The target is a NifU family protein from Saprospirales, possibly a single domain of it.

Target sequence: MSTAEKNDLLQKIDTALNDVRPHLKVDGGNVEVVDITDDNIVKIKWVGTCVNCNMSEMTMRAGIEQTLRNKIPEIQSVEAINGLTIQNHP

Starting antibody Fv, numbered sequentially along each chain: VH: EVQLQESGPGLVKPSQSLSLTCTVTGYSITSDSFWNWLRQLPGNKLEWMGYISYNGSTKYNPSLKRRISITRDTSKNQFFLQLNSVTTEDTATYYCARVDLGLIAGMGYWGQGTSVTVSS VL: DIQMTQTTSSLSASLGDRVTISCRASQDVIKFLNWYQQKPDGTVKLLIYYASNLASGVPSRFSGSGSGTDYSLTISNLDQDDIATYFCQQPLRLPLTFGGGTKLEIK

Nothing here comes from a binding measurement; the structures and all effects are predictions.

After heavy Y54F and L101P, predicted affinity is lower. Heavy 54 only grazes target R61 with either ring, but the proline in CDR-H3 loses the leucine's packing against helical target A62. Heavy A105 also lets go of target M58, and light F32 of target M60. A shorter, stiffer residue may fit the helix poorly, though the two mutations cannot be separated.

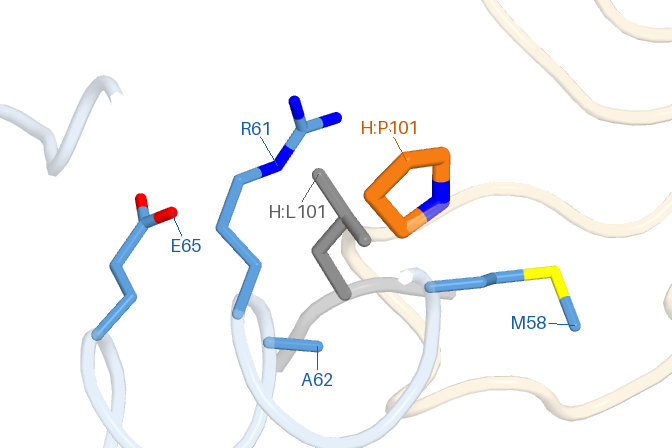
Heavy L101P near target M58, R61 and A62, with the old side chain gray, the new one orange and target residues blue. In every panel, a dashed line is a polar contact in that particular model; only those that persist from model to model count as bonds in the text.

The computed consequence of light F32N and L92V is weakened binding. In the working design, light F32 lies against target H23, T59 and M60, while light L92 touches target M55 and hydrogen-bonds to target S56, backbone to backbone. The mutant cannot be placed reliably, so I can only suspect that shrinking both side chains removes needed nonpolar surface.

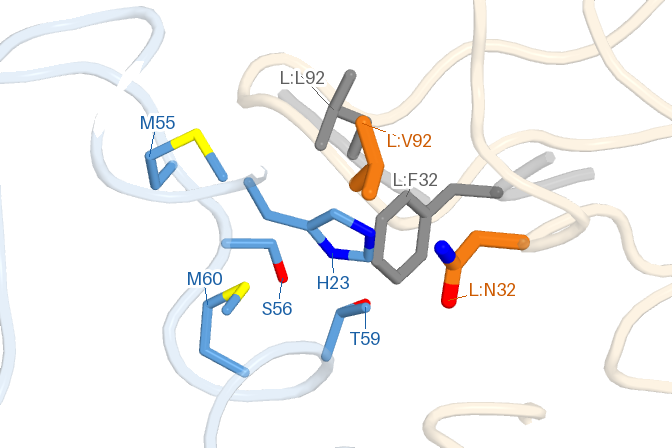
Light L92V and F32N with target H23, M55, S56, T59 and M60.

Owing to heavy L101V and light P91E, the modelled complex weakens greatly. The leucine had covered target A62, and the proline's backbone had hydrogen-bonded to target S56 and T59. No trustworthy pose emerges. A charge pushed into that close CDR-L3 contact could be costly, as could the valine's shorter reach.

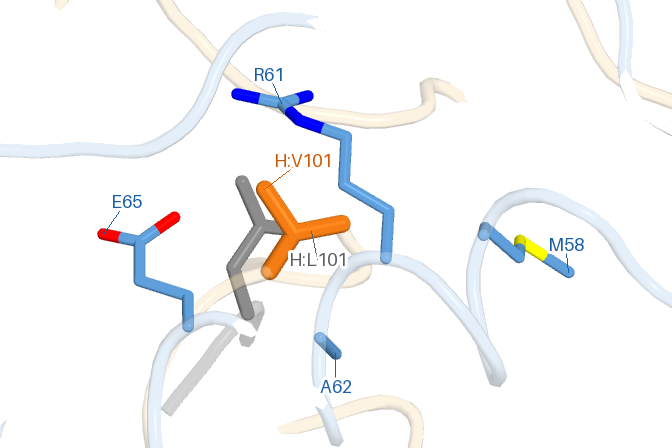
Heavy L101V laid onto the earlier design's pose, near target M58, R61 and A62.

Applied to the working design, heavy N36F with G102R is predicted to favor binding, and both are kept. In CDR-H1, the phenylalanine packs against target M58, which the asparagine only brushed; aromatic rings suit methionine's flexible, polarizable side chain. The arginine replaces a glycine that skimmed target Q66 and sits near the like charge of target R69. Heavy D32 loses its salt bridge to target R61, and heavy Y51 and A105 their packing with target M58. The new ring is the more appealing explanation, but it is not tested alone.

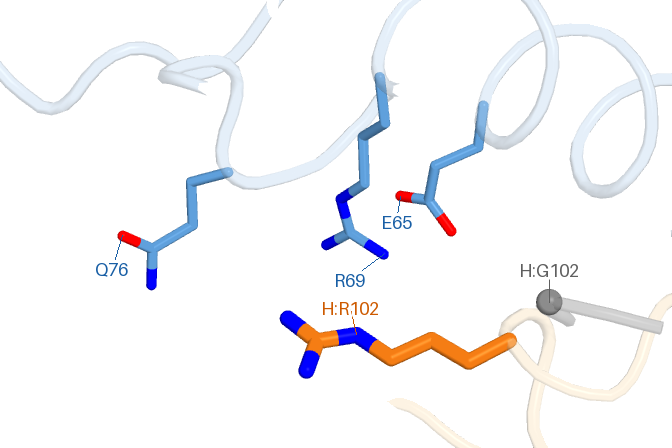
Heavy G102R with target E65, R69 and Q76.

With heavy A105S, predicted affinity rises, and the serine joins the working design. The alanine in CDR-H3 already rests against target T59. Serine keeps that contact and adds a hydrogen bond to the threonine, which probably explains the gain: a polar partner for very little extra bulk.

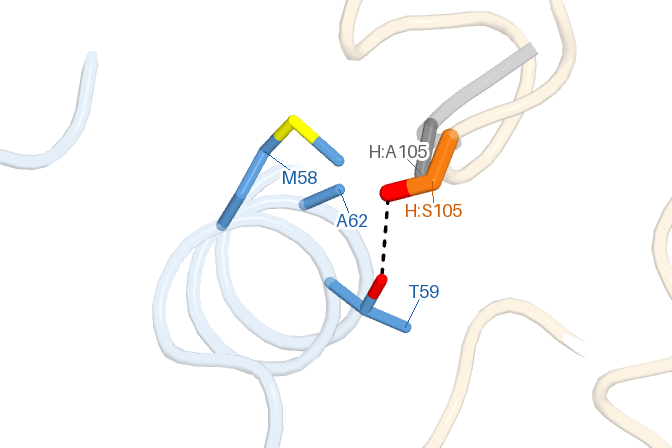
Heavy A105S with target M58, T59 and A62.

Light P91S results in much weaker predicted binding. The backbone hydrogen bond to target T59 survives, but neighboring light L92 comes away from target M55. Proline may help set the shape of CDR-L3 in this sequence context, although that is a modest contact change for so large an effect.

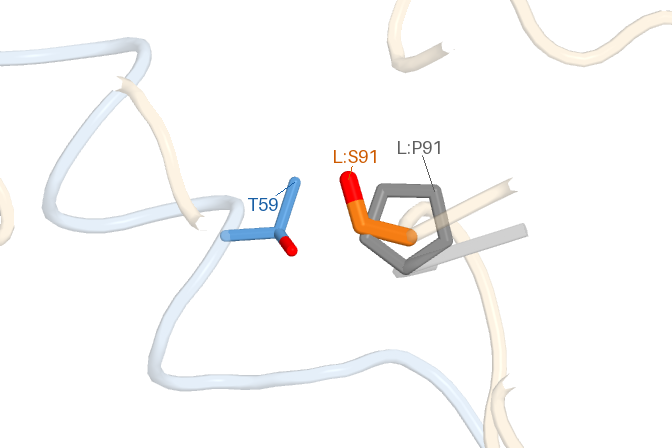
Light P91S beside target T59.

Because of heavy Y51F and V99I, the complex is expected to weaken sharply. Heavy 51 remains at the fringe of target M58, heavy 99 still packs against it, and light P91 even regains a backbone hydrogen bond to target S56. The contacts do not explain this result.

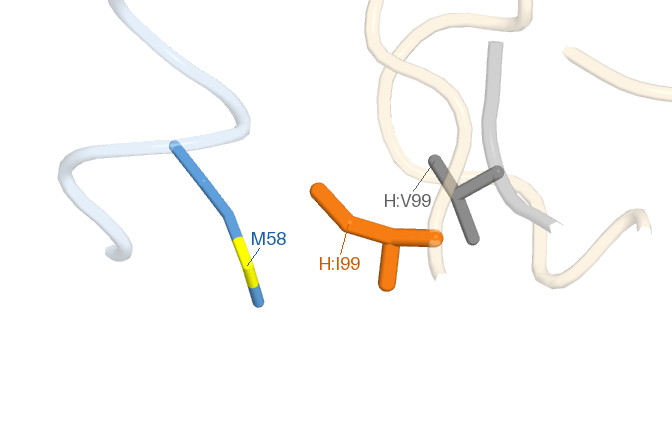
Heavy V99I beside target M58.

Introduced together, light P91S and L94N are about neutral for predicted binding, and neither is taken up here. The serine keeps the backbone bond to target T59. Like the leucine, the asparagine pairs backbones with target N54 and lies against target S56, but it makes a further hydrogen bond to N54 through its backbone. Light F32 also recovers target M60. Since P91S alone is so costly, L94N appears to compensate, perhaps because an amide suits this polar target loop.

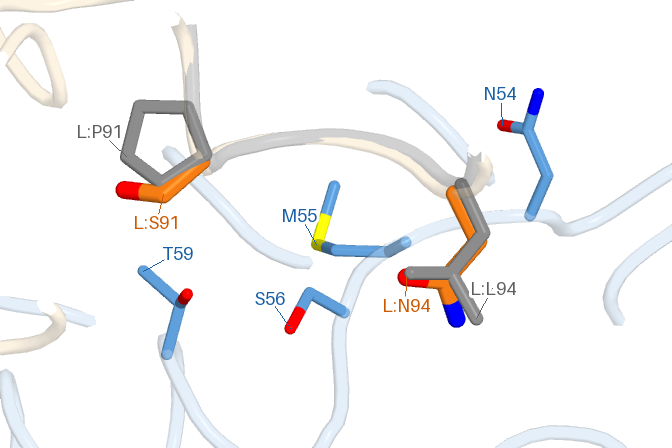
Light L94N and P91S with target N54, M55, S56 and T59.

After heavy I104S, computed affinity is far lower. The isoleucine in CDR-H3 leans on target Q66, whereas the serine finds no lasting partner, and the pose shifts. Light Y50 and N53 now reach target Q66 and heavy D32 bridges to target R61 again, but the hydrogen bonds from heavy Y54 to target R61 and heavy S105 to target T59 are lost. Bulk at heavy 104 seems to hold the antibody in register.

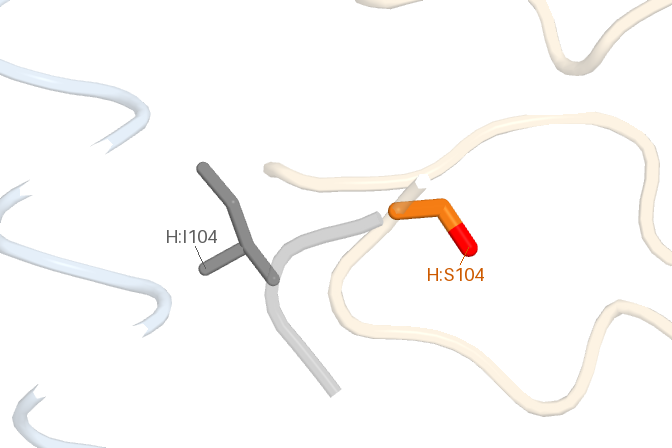
Heavy I104S, with the old binder laid onto the new pose and no target residue close enough to be drawn.

The predicted consequence of heavy S105P is greatly weakened binding. The serine both touches and hydrogen-bonds to target T59. Proline has neither a hydroxyl nor a backbone NH, and it constrains the loop. The mutant's placement is uncertain, but since alanine also lacks the hydroxyl and docks well enough, I suspect ring bulk or backbone strain.

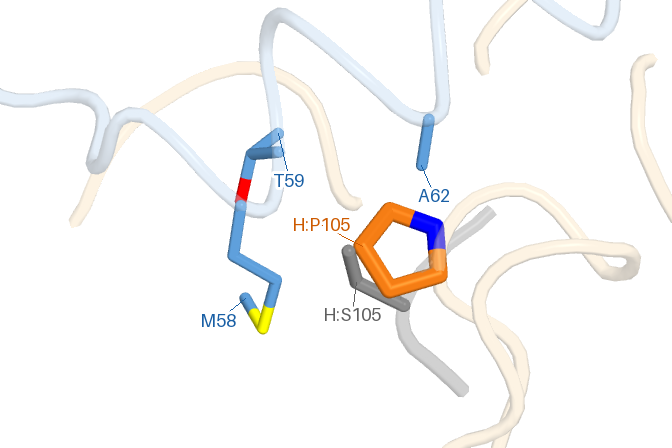
Heavy S105P with target M58, T59 and A62.

Owing to heavy F34S and light Y50L, the modelled complex weakens. The serine hardly reaches target M58, where the phenylalanine packed, and the CDR-L2 leucine only skims target Q66, where the tyrosine had no regular partner. Heavy I104 picks up target A62 and light P91 settles against target T59, while heavy Y54 loses its bond to target R61. Uncovering the methionine is a plausible cost, though it is not isolated.

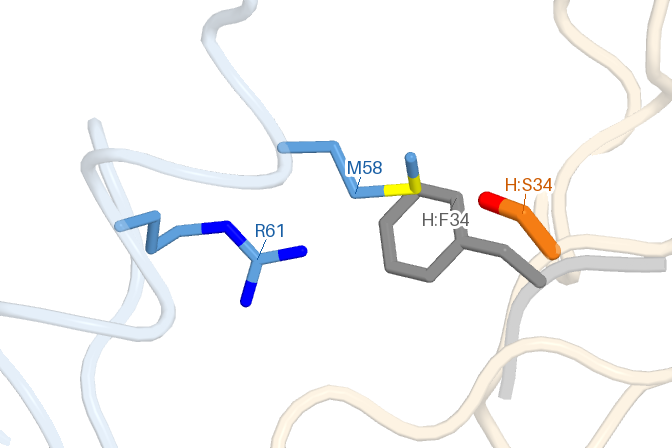
Heavy F34S with target M58 and R61.

In the working design, heavy Y51R with light Y50L is predicted to disfavor binding strongly. Heavy Y51 sits at the edge of target M58, and light Y50 makes no consistent contact. With no reliable pose for the mutant, I can only suggest that a charge is unwelcome beside the methionine's nonpolar surroundings, or that these tyrosines support nearby loops.

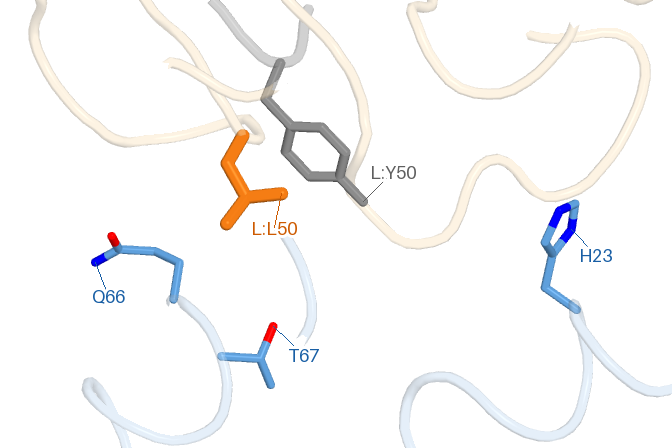
Light Y50L with target H23, Q66 and T67.

With heavy R102D, predicted affinity falls. Reversing the charge might seem attractive next to target R69, but the aspartate ends up near target E65, trading one like-charge pairing for another. The return of the salt bridge from heavy D32 to target R61 does not rescue it. This stretch of helix carries both charges, so an acid can meet repulsion here too.

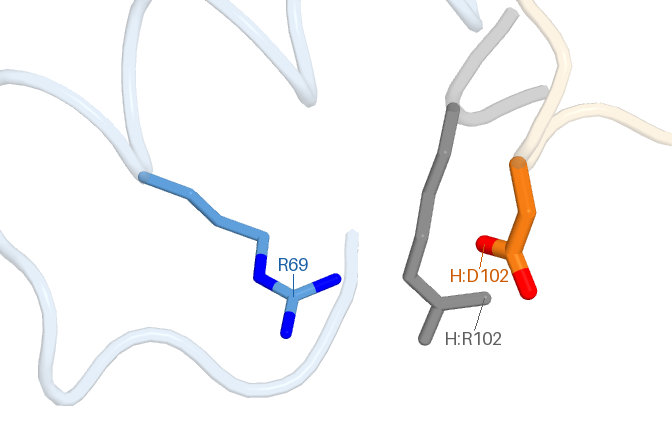
Heavy R102D with target R69.

Heavy R102N and S105A bring about much weaker computed binding. The asparagine escapes the like charge of target R69 but holds no steady contact. The alanine touches target M58 and T59 without the serine's hydrogen bond, and heavy D32 again bridges to target R61. Undoing the helpful serine probably contributes, though the asparagine's share is unknown.

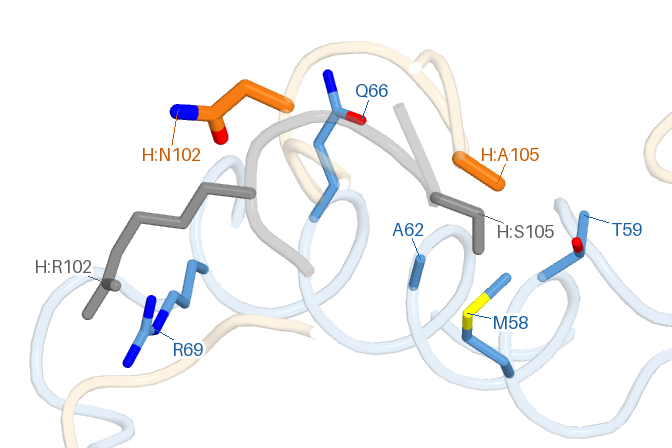
Heavy S105A and R102N with target M58, T59, A62, Q66 and R69.

Through heavy I104Y and light L94N, the modelled complex strengthens, and both are carried forward. The tyrosine keeps target Q66 and extends over target G63, where the lack of a side chain leaves room for a ring against the helix. The asparagine preserves the backbone pairing with target N54 and the contact with target S56, and light P91 now rests on target T59. Either mutation, or both, could supply the gain.

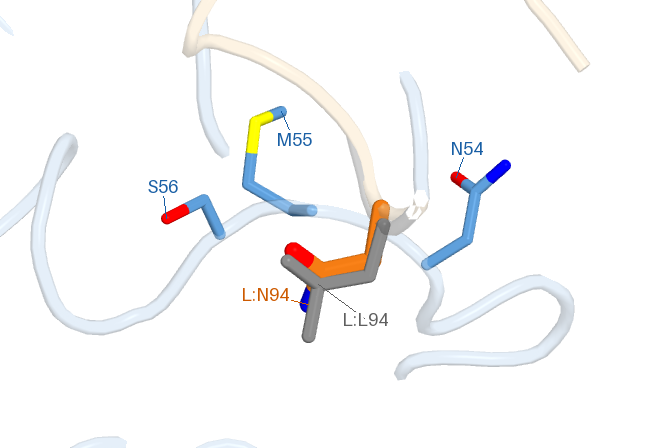
Light L94N with target N54, M55 and S56.

Applied to this working design, heavy R102S is roughly neutral for predicted binding, so the arginine stays. The serine removes the like-charge pairing with target R69 and only brushes target Q66. Evidently neither the arginine's length nor its charge is essential in this background.

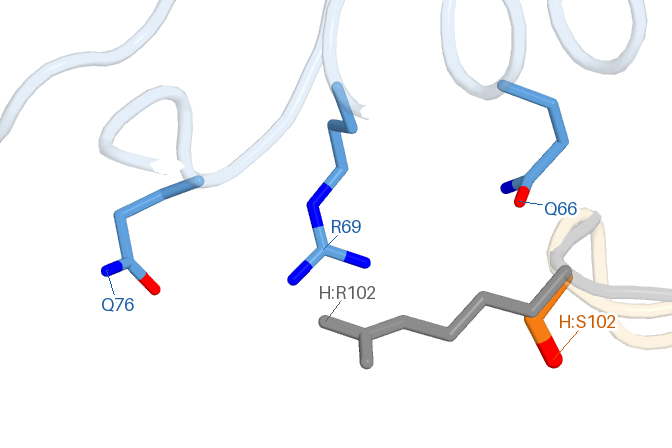
Heavy R102S with target Q66, R69 and Q76.

After light F32Y and R93G, predicted affinity is lower. The tyrosine keeps target T59 but loses target G63. The glycine gives up a salt bridge to target D27, a hydrogen bond to target N54 and packing along target N54 and M55, retaining only glancing contacts. Heavy R102 gains target Q66. Losing light R93 looks the likelier cause, though the tyrosine may contribute.

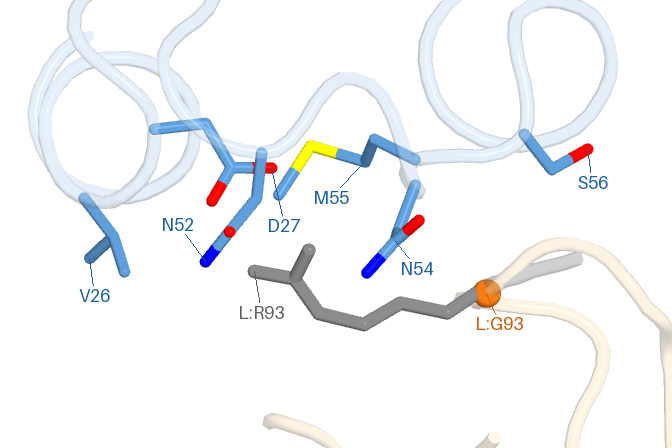
Light R93G with target D27, N54, M55 and S56.

The best design overall carries heavy N36F, G102R, I104Y and A105S with light L94N. It is predicted to bind far better than the starting antibody, with moderate confidence in the modelled interface.

Final sequence: VH: EVQLQESGPGLVKPSQSLSLTCTVTGYSITSDSFWFWLRQLPGNKLEWMGYISYNGSTKYNPSLKRRISITRDTSKNQFFLQLNSVTTEDTATYYCARVDLRLYSGMGYWGQGTSVTVSS VL: DIQMTQTTSSLSASLGDRVTISCRASQDVIKFLNWYQQKPDGTVKLLIYYASNLASGVPSRFSGSGSGTDYSLTISNLDQDDIATYFCQQPLRNPLTFGGGTKLEIK

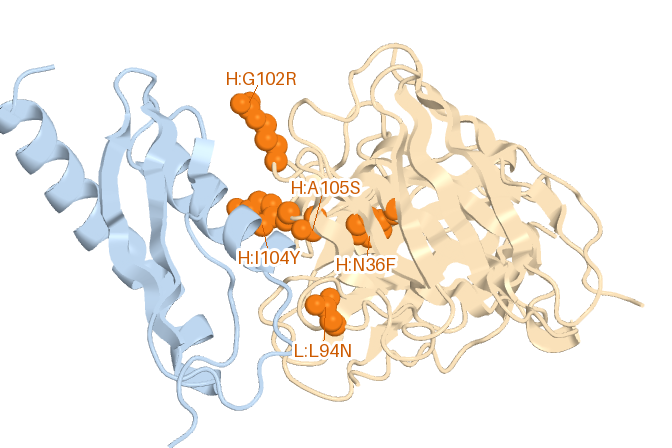
The whole final complex, with the target pale blue, the binder pale orange and side chains that differ from the start as orange spheres.

The predictions favor a nonpolar cradle for target M58, built from aromatic heavy F34 and F36 and aliphatic heavy V99 and L101. Further along the helix, they favor a small hydrogen-bonding residue at heavy 105 for target T59, and a large side chain at heavy 104, here tyrosine over target G63 and Q66. Heavy Y54 hydrogen-bonds to target R61, while light I30 covers target H23 and light F32 lies on target T59 and G63. Against the target loop from N54 to S56, the favored arrangement keeps light P91, the backbone bonds of light L92 and N94, and a long, positive light R93 reaching target D27. Many of these preferences rest on paired mutations and remain tentative.

The predictions argue against proline at heavy 105, a small residue at heavy 104, an acid at heavy 102, and serine at light 91 without asparagine at light 94. Mutants that replace heavy Y51 or thin the packing around target M58 and A62 also fare poorly. Recovering the salt bridge from heavy D32 to target R61 never offsets losses elsewhere, so close packing and well-placed hydrogen bonds appear to matter more on this helix than added charge pairs.